Side-chain substitutions in an antibody Fv modelled against a bacterial carrier domain

The starting design is an antibody Fv whose heavy-chain and light-chain loops sit against a largely helical surface of the target, a bacterial carrier domain-containing protein. Binding changes and structures alike are the predictions of a computational model, and none is an experimental observation. Residues are numbered sequentially along each chain rather than by an antibody convention.

Target sequence: MKEKILNILKDIRPEFDFTASLNFIEDGMLDSFDIVTLVSELEDNFDVLIDGEDVIPENFDSIESIMNIIQKSKK

Starting design: VH: QVQLVESGPALVKPTQTLTLTCSFSGFSFSTKGLVVSWIRQPPGKALEWLALITSNDLAFYSSSLKTRLTISKDTSKSQVVLTMTNMDPVDTATYYCARYERPPGSKEPQLQLWGRGTLVTVSS VL: QPVLTQPPSASGTPGQRVTISCSGSSSDIGNLRISWYQQVPGTAPKLLIYGNDKRPSGVPDRFSGSKSATSASLAISGLQSEDEADYYCAAYGTDIDDLLVFGGGTKLTVL

Structure prediction before any mutation:
């Protein structure tokens, strides 16, 4: 799961090392459209449906946050 | 070949609900990576972003207008629909739909394909 | 959430180089990806520059973009009469509800 998420992030923003950040949003590594793109890629790659109410920056600011939102969105 | 075409009424009375349709032609409606935005421009004024919808039906709206806007898609018709309630003369504008694309060899998505726009006048 | 400020107008004569600025009002724009749109009166906007400095296919190389920590610039070299248009900078912000922000636009007149 973690490697797959890192590959998605690298494809969206190849200029950043997401393994070196404690908070992607505070570090300016993802903008609002990147989060929209990330959600679409996560849904496709993990076969989940992420609730629109969960699409907030805090849920996508780290690998752990992203893993938690994927697990929450499984059924 | 590849086009977006806006359609809807040219004239709307104050308080009425506006419904605009963005129809796609020259390409298949894809569930992956499709992002469509609506943008408006009052005559002689700046561009204003209104709303966005993804192929997965995630919808986002301008904060100042979100209580009046609904965006949806109809995959079977290759259409995106914008509804705006309680129209006012200040909402007179040309309304555009635009498609967001990631071209081959580029990792950076771009808002490249625009419709020609449709003028909506709000007048009693 | 960024506010993008552009001068309301600019002018030049054929053959000149003109720059149009786009500055942030409340935050450092250094992490933002700036795009530029040309709008000839009566037509839809056309993408000129994306990712601060990249040109899509079909855009002449006399259009160029650059960005610093506090501002972005569109440069038009070899100014031509068909360059008379409105020019908008745009960026994606950090706020999901105001996802795409446009500058106020700059009307370029070719004298």
């Amino acid at each position: 799961m973690k490697e797959k998420i890192l590959n998605i992030l690298k494809d969206i923003r190849p200029e950043f090392d997401f393994t070196a950040s404690l908070n992607f949003i505070e570090d300016g590594m993802l903008d609002s459209f990147d989060i929209v793109t990330l959600v679409s890629e996560l849904e496709d790659n993990f076969d989940v449906l992420i609730d629109g109410e969960d699409v907030i920056p805090e849920n996508f600011d780290s690998i752990e946050s992203i893993m938690n939102i994927i697990q929450k969105s499984k059924k | 070949q590849v086009q977006l075409v806006e359609s809807g009424p040219a004239l709307v009375k104050p308080t009425q609900t506006l419904t605009l349709t963005c129809s796609f032609s020259g390409f298949s409606f894809s569930t992956k990576g499709l992002v469509v935005s609506w943008i408006r421009q009052p005559p002689g004024k700046a561009l204003e972003w209104l709303a966005l919808i993804t192929s997965n039906d995630l919808a986002f709206y301008s904060s100042s207008l979100k209580t009046r806007l609904t965006i949806s898609k109809d995959t079977s018709k290759s259409q995106v629909v914008l509804t705006m309630t309680n129209m006012d003369p200040v909402d007179t504008a040309t309304y555009y739909c635009a498609r967001y694309e990631r071209p081959p060899g580029s990792k950076e998505p771009q808002l490249q394909l625009w419709g020609r726009g449709t003028l909506v006048t709000v007048s009693s | 959430q960024p506010v993008l400020t552009q001068p309301p107008s600019a002018s030049g004569t054929p053959g000149q180089r003109v720059t149009i600025s786009c500055s942030g009002s409340s935050s450092d724009i250094g992490n933002l990806r700036i795009s530029w749109y040309q709008q000839v009166p009566g037509t839809a906007p056309k993408l000129l520059i994306y990712g601060n400095d990249k040109r899509p296919s079909g855009v002449p190389d006399r259009f160029s973009g650059s960005k610093s920590a506090t501002s972005a610039s569109l440069a038009i070299s070899g100014l031509q009469s068909e360059d008379e248009a409105d020019y908008y900078c745009a960026a994606y912000g950090t706020d999901i509800d105001d996802l795409l922000v446009f500058g106020g636009g700059t009307k370029l007149t070719v004298l």

The target's Phe33 lies among heavy-chain Val35, Leu52, Tyr100 and Pro109 and light-chain Tyr92 and Leu99. Beside it, target Ser32 is hydrogen-bonded to the backbone of light-chain Gly93 and Leu99, while light-chain Arg33 forms salt bridges with target Asp31 and Asp34. Heavy-chain CDR-H2 covers target Val36, Val39, Glu43 and Val55, and heavy-chain Arg102 and Lys107 pair with target Asp11. Each step alters the working design, the best one found up to that point.

1. Heavy-chain N56F is combined with light-chain R33N. Asn56, in CDR-H2, hydrogen-bonds to target Glu43, and Arg33, in CDR-L1, bridges to target Asp31 and Asp34 while lying against the like-charged Arg13. Against the target, the pair makes for a far worse predicted binder and is dropped. The model cannot place the complex reliably, so no new contacts can be described. Both substitutions remove a partner for an acidic side chain, which may explain the loss, but their shares cannot be separated.

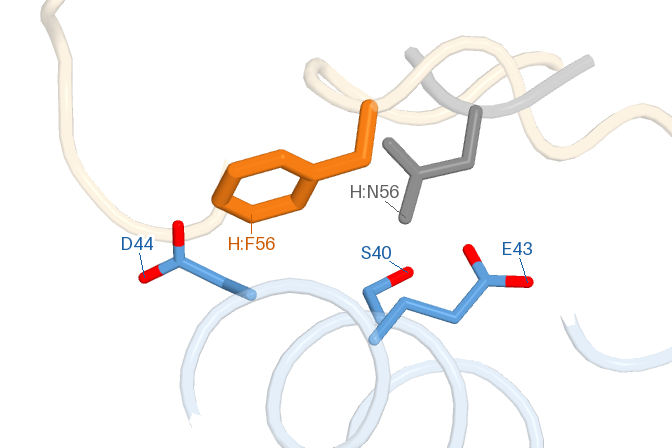
Heavy-chain N56F near target Ser40, Glu43 and Asp44, with the old side chain in gray, the new one in orange and the target's residues in blue. Each close-up shows one of several predicted models, with close polar atoms joined by dashes; the text goes by what most predictions agree on, which may be fewer bonds.

2. Heavy-chain V35N replaces a CDR-H1 valine that rests against target Phe33. Predicted binding rises, and the variant becomes the working design. Asn35 still meets the ring, while heavy-chain Leu58 loosens its hold on target Val39 and Val55. The rim of the Phe33 pocket evidently accommodates a small amide, although the contacts do not account for the gain.

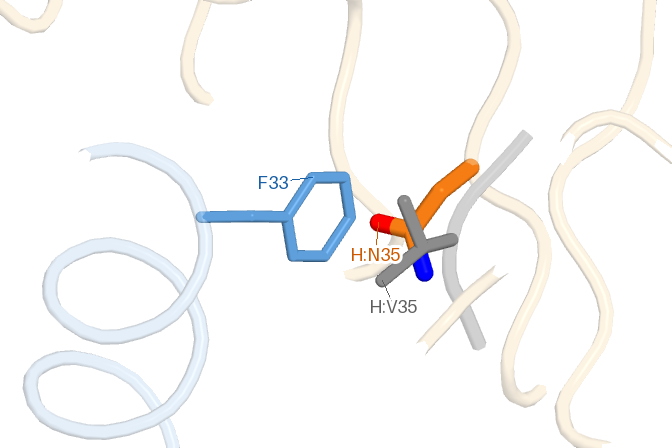
Heavy-chain V35N beside target Phe33.

3. Heavy-chain L58S shortens a CDR-H2 leucine that now only grazes target Val39, Ile50, Gly52 and Val55. When it is introduced, the modelled complex is weaker, and leucine stays. Ser58 has no consistent contact with the target, and the hydrogen bond from heavy-chain Asn56 to target Glu43 disappears. Even a loosely seated leucine may therefore help, by covering a nonpolar patch and steadying its loop.

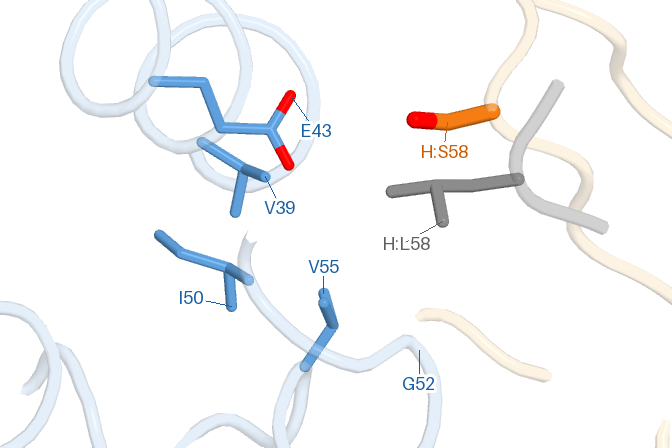
Heavy-chain L58S with target Val39, Glu43, Ile50, Gly52 and Val55.

4. Heavy-chain L52W enlarges a CDR-H2 residue in light contact with target Phe33 and Val36. The substitution makes for a much poorer binder in the prediction and is not kept. Trp52 presses on both residues, and heavy-chain Arg102 and Lys107 gain contacts with target Glu41 and Asp11 respectively, but heavy-chain Asn35 loses Phe33. The indole probably crowds the pocket, so that added contact comes at the expense of fit.

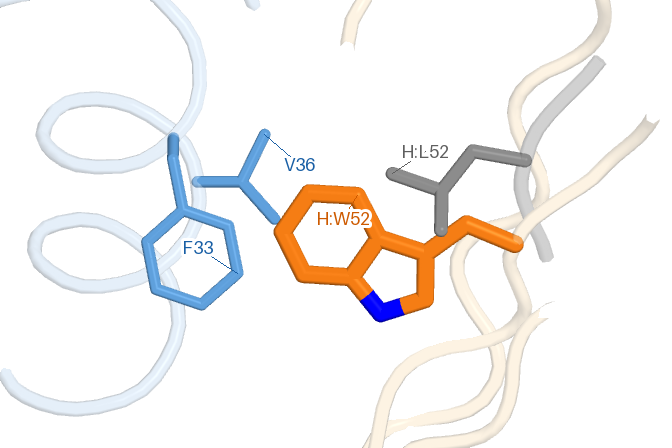
Heavy-chain L52W against target Phe33 and Val36.

5. Heavy-chain Y100D and P109L together change CDR-H3 residues that both lie against target Phe33. Computed binding falls far below that of the working design, and neither is retained. No dependable arrangement of the complex emerges. A carboxylate beside a buried phenyl ring would be costly to strip of water, but the larger side chain at position 109 could also contribute.

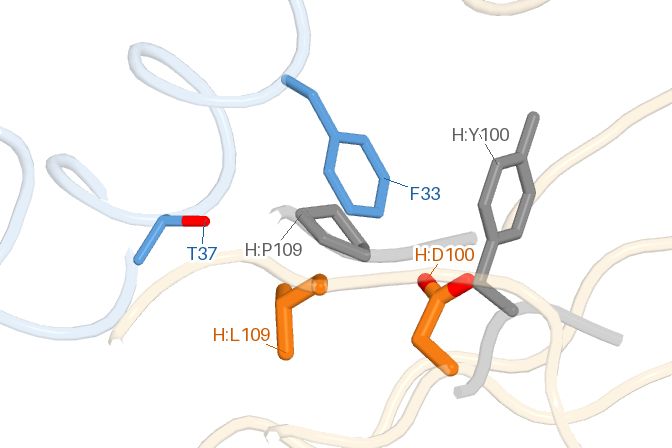
Heavy-chain Y100D and P109L with target Phe33 and Thr37.

6. Heavy-chain Y100E accompanies light-chain G93F. Tyr100 contacts target Phe33, and Gly93, in CDR-L3, hydrogen-bonds through its backbone to target Ser32. With these introduced, the predicted complex is much weaker, and both are discarded. Phe93 preserves the backbone bonds, but Glu100 hardly reaches target Phe33, which also loses heavy-chain Asn35 and light-chain Leu99. A new salt bridge from heavy-chain Lys32 to target Glu41 does not compensate. Disruption of the pocket is the likely cause, though either substitution could be responsible.

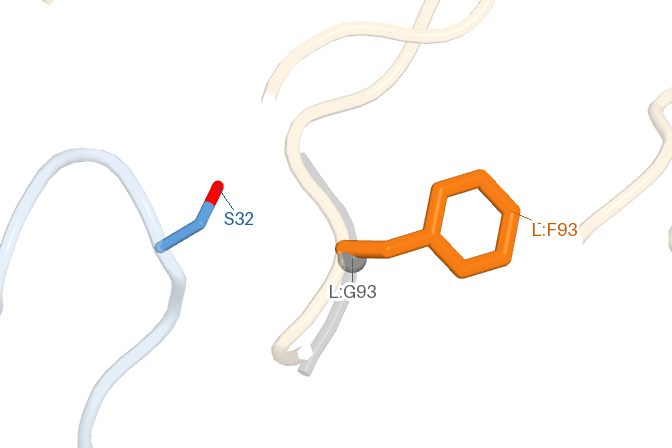
Light-chain G93F beside target Ser32.

7. Light-chain N31Y and I96T are made together. In the working design, Asn31 of CDR-L1 touches target Phe16 and Gly28 and hydrogen-bonds to the backbone of Asp27 and Gly28, while Ile96 of CDR-L3 lies on target Ser32, Ile35 and Val55. The pair makes for a far worse modelled binder and is set aside. Tyr31 merely brushes target Arg13, Thr96 does the same to Pro57, and heavy-chain Asn35 loses target Phe33. Giving up both a snug amide and a nonpolar contact plausibly unseats the light chain.

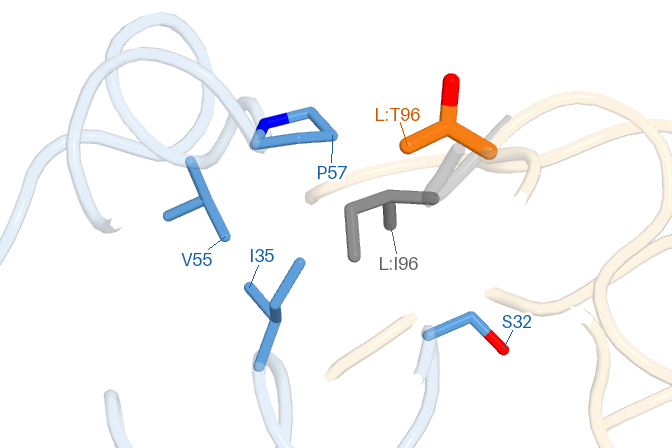
Light-chain I96T with target Ser32, Ile35, Val55 and Pro57.

8. Light-chain N31S and R33G trim CDR-L1, where Asn31 meets the target backbone at Asp27 and Gly28 and Arg33 pairs with target Asp31 and Asp34. Predicted binding drops sharply, and the working design stands. The model finds no trustworthy placement for this variant. Serine has less reach than asparagine and glycine offers no charge, so the loop probably loses its polar anchors, though neither change is tested alone.

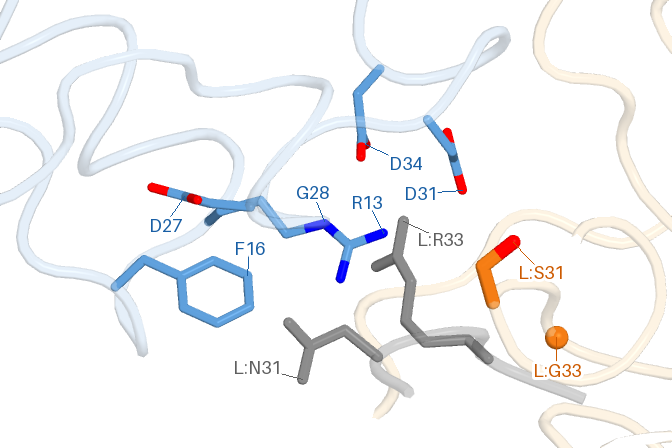
Light-chain N31S and R33G with target Arg13, Phe16, Asp27, Gly28, Asp31 and Asp34.

9. Heavy-chain L58P returns to the leucine that skims target Val39, Ile50, Gly52 and Val55. When proline is introduced, the computed complex is far weaker, and leucine again stays. Pro58 contacts only Gly52 of that group, although heavy-chain Lys32 gains a salt bridge to target Asp44. Like serine, proline probably covers too little of the nonpolar patch, and its ring may also strain the CDR-H2 backbone.

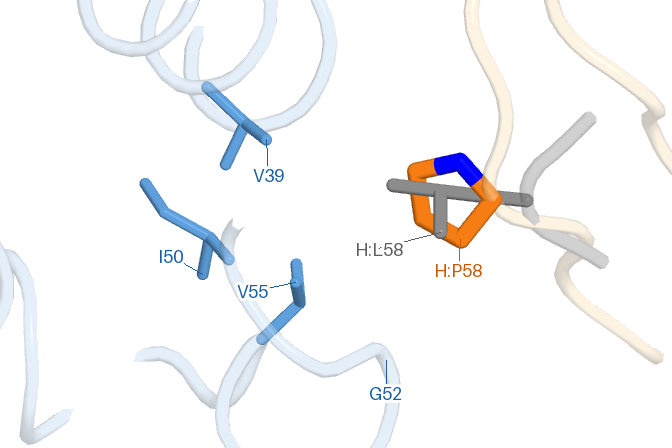
Heavy-chain L58P with target Val39, Ile50, Gly52 and Val55.

10. Heavy-chain P109N alters the CDR-H3 proline lying against target Phe33. It makes for a better predicted binder and is carried forward alongside V35N. Asn109 keeps the contact with Phe33 and adds no evident hydrogen bond to the target. Release of proline's backbone constraint might let the loop settle, but the contacts themselves offer no explanation.

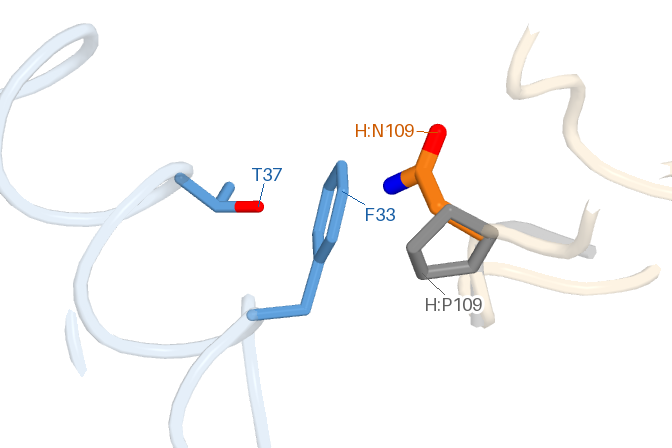
Heavy-chain P109N with target Phe33 and Thr37.

11. Light-chain Y92F removes the hydroxyl from a CDR-L3 tyrosine that rests on target Asp31 and Phe33. Modelled binding is essentially flat relative to the working design, which keeps tyrosine. Phe92 touches the same target residues, suggesting that the ring supplies the useful contact and the hydroxyl adds little.

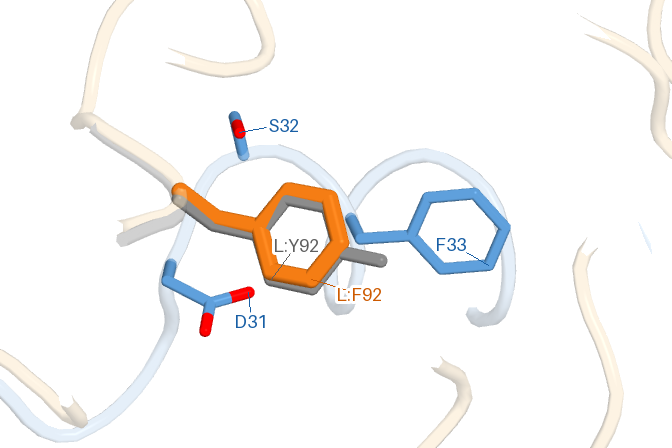
Light-chain Y92F with target Asp31, Ser32 and Phe33.

12. Heavy-chain Y100F makes the same chemical change in CDR-H3, at another tyrosine bordering target Phe33. Once it is introduced, the predicted complex is weaker, and tyrosine is retained. Phe100 still lies against Phe33, and light-chain Asn31 even gains hydrogen bonds to the target backbone at Asp27 and Gly28. The hydroxyl seems to matter here, perhaps within the antibody itself, since no contact with the target explains the loss.

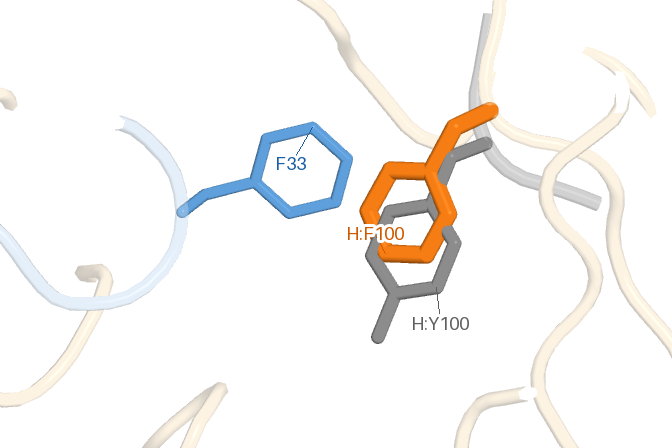
Heavy-chain Y100F beside target Phe33.

13. Heavy-chain K107S is paired with light-chain I96P. Lys107, in CDR-H3, forms a salt bridge with target Asp11 and a hydrogen bond to its backbone, while Ile96 contacts target Ser32, Ile35 and Val55. Together they make for a better computed binder, and both enter the working design. Ser107 only skims target Asp11 and Ile12, whereas Pro96 sits on target Ile35 and Val36. Light-chain Thr94 now reaches target Ile25, and light-chain Asn31 bonds to the backbone of target Asp27. Proline may shape CDR-L3 favorably while keeping its contact nonpolar, but neither substitution can be credited alone.

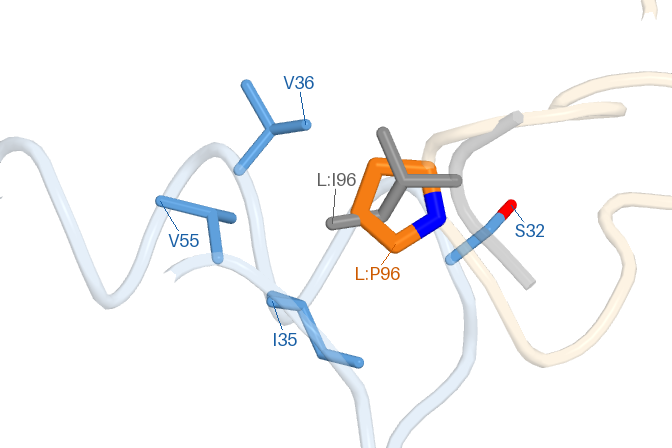
Light-chain I96P with target Ser32, Ile35, Val36 and Val55.

14. Light-chain Y92E puts an acid in place of the ring lying on target Asp31 and Phe33. Predicted binding is far lower than for the working design, and the change is rejected. Glu92 no longer contacts Phe33 and brings its negative charge close to Asp31, while the contacts just gained by light-chain Asn31 and Thr94 disappear. Charge repulsion and loss of the ring probably both count, consistent with the tolerance of phenylalanine here.

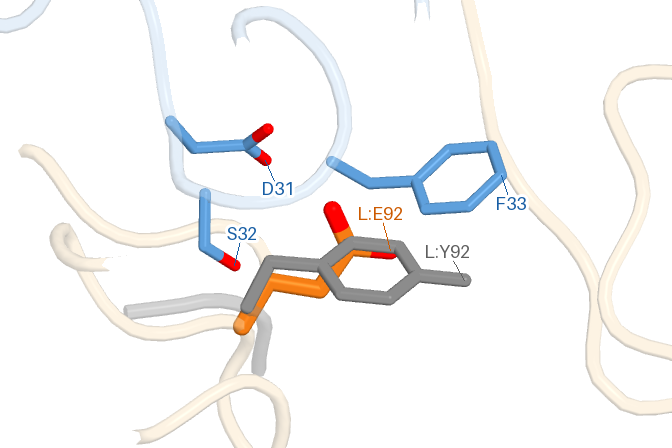
Light-chain Y92E with target Asp31, Ser32 and Phe33.

15. Heavy-chain Y100L exchanges the tyrosine beside target Phe33 for an aliphatic residue. When it is introduced, the modelled complex is much weaker, so tyrosine remains. Leu100 still touches Phe33, and heavy-chain Phe60 gains contact with target Val36. Nonpolar contact alone thus appears insufficient: with phenylalanine costing less than leucine, both the aromatic ring and its hydroxyl seem to contribute.

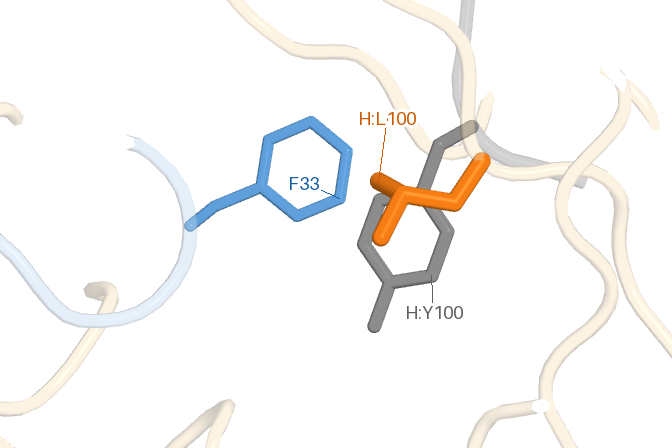
Heavy-chain Y100L beside target Phe33.

The best design overall is the one from step 13, carrying heavy-chain V35N, K107S and P109N and light-chain I96P. It is predicted to bind far better than the starting design, and its interface is modelled with confidence.

Final design: VH: QVQLVESGPALVKPTQTLTLTCSFSGFSFSTKGLNVSWIRQPPGKALEWLALITSNDLAFYSSSLKTRLTISKDTSKSQVVLTMTNMDPVDTATYYCARYERPPGSSENQLQLWGRGTLVTVSS VL: QPVLTQPPSASGTPGQRVTISCSGSSSDIGNLRISWYQQVPGTAPKLLIYGNDKRPSGVPDRFSGSKSATSASLAISGLQSEDEADYYCAAYGTDPDDLLVFGGGTKLTVL

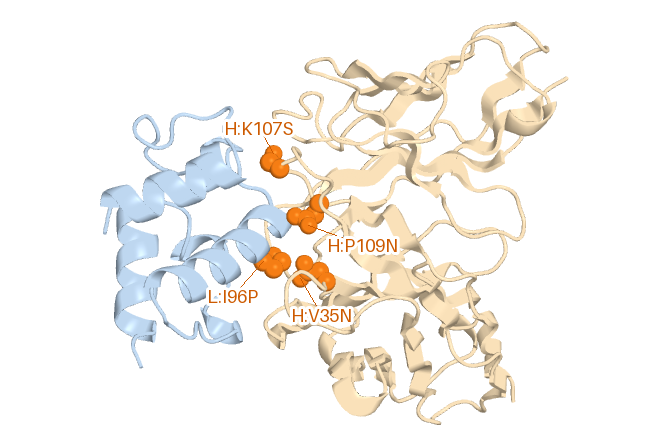
The whole final complex, with the target in pale blue, the binder in pale orange and the side chains that differ from the start as orange spheres.

The predictions favor a binder that encloses target Phe33 without crowding it. That means tyrosine at heavy-chain 100, an aromatic ring at light-chain 92, asparagine at heavy-chain 35 and 109, and leucine rather than tryptophan at heavy-chain 52. Next to this pocket, the backbone of light-chain Gly93 and Leu99 holds target Ser32. The target's nonpolar surface appears to suit leucine at heavy-chain 58 and proline at light-chain 96, the latter tested only with serine at heavy-chain 107, a combination in which the lysine's salt bridge to target Asp11 is dispensable.

Around the edge, the predictions favor keeping light-chain Arg33 for target Asp31 and Asp34, light-chain Asn31 for the target backbone near Asp27, and heavy-chain Asn56 for target Glu43, although these were changed only in pairs. They disfavor acidic side chains near target Phe33 or Asp31, serine or proline at heavy-chain 58, and added bulk that gains contacts while disturbing the fit around Phe33.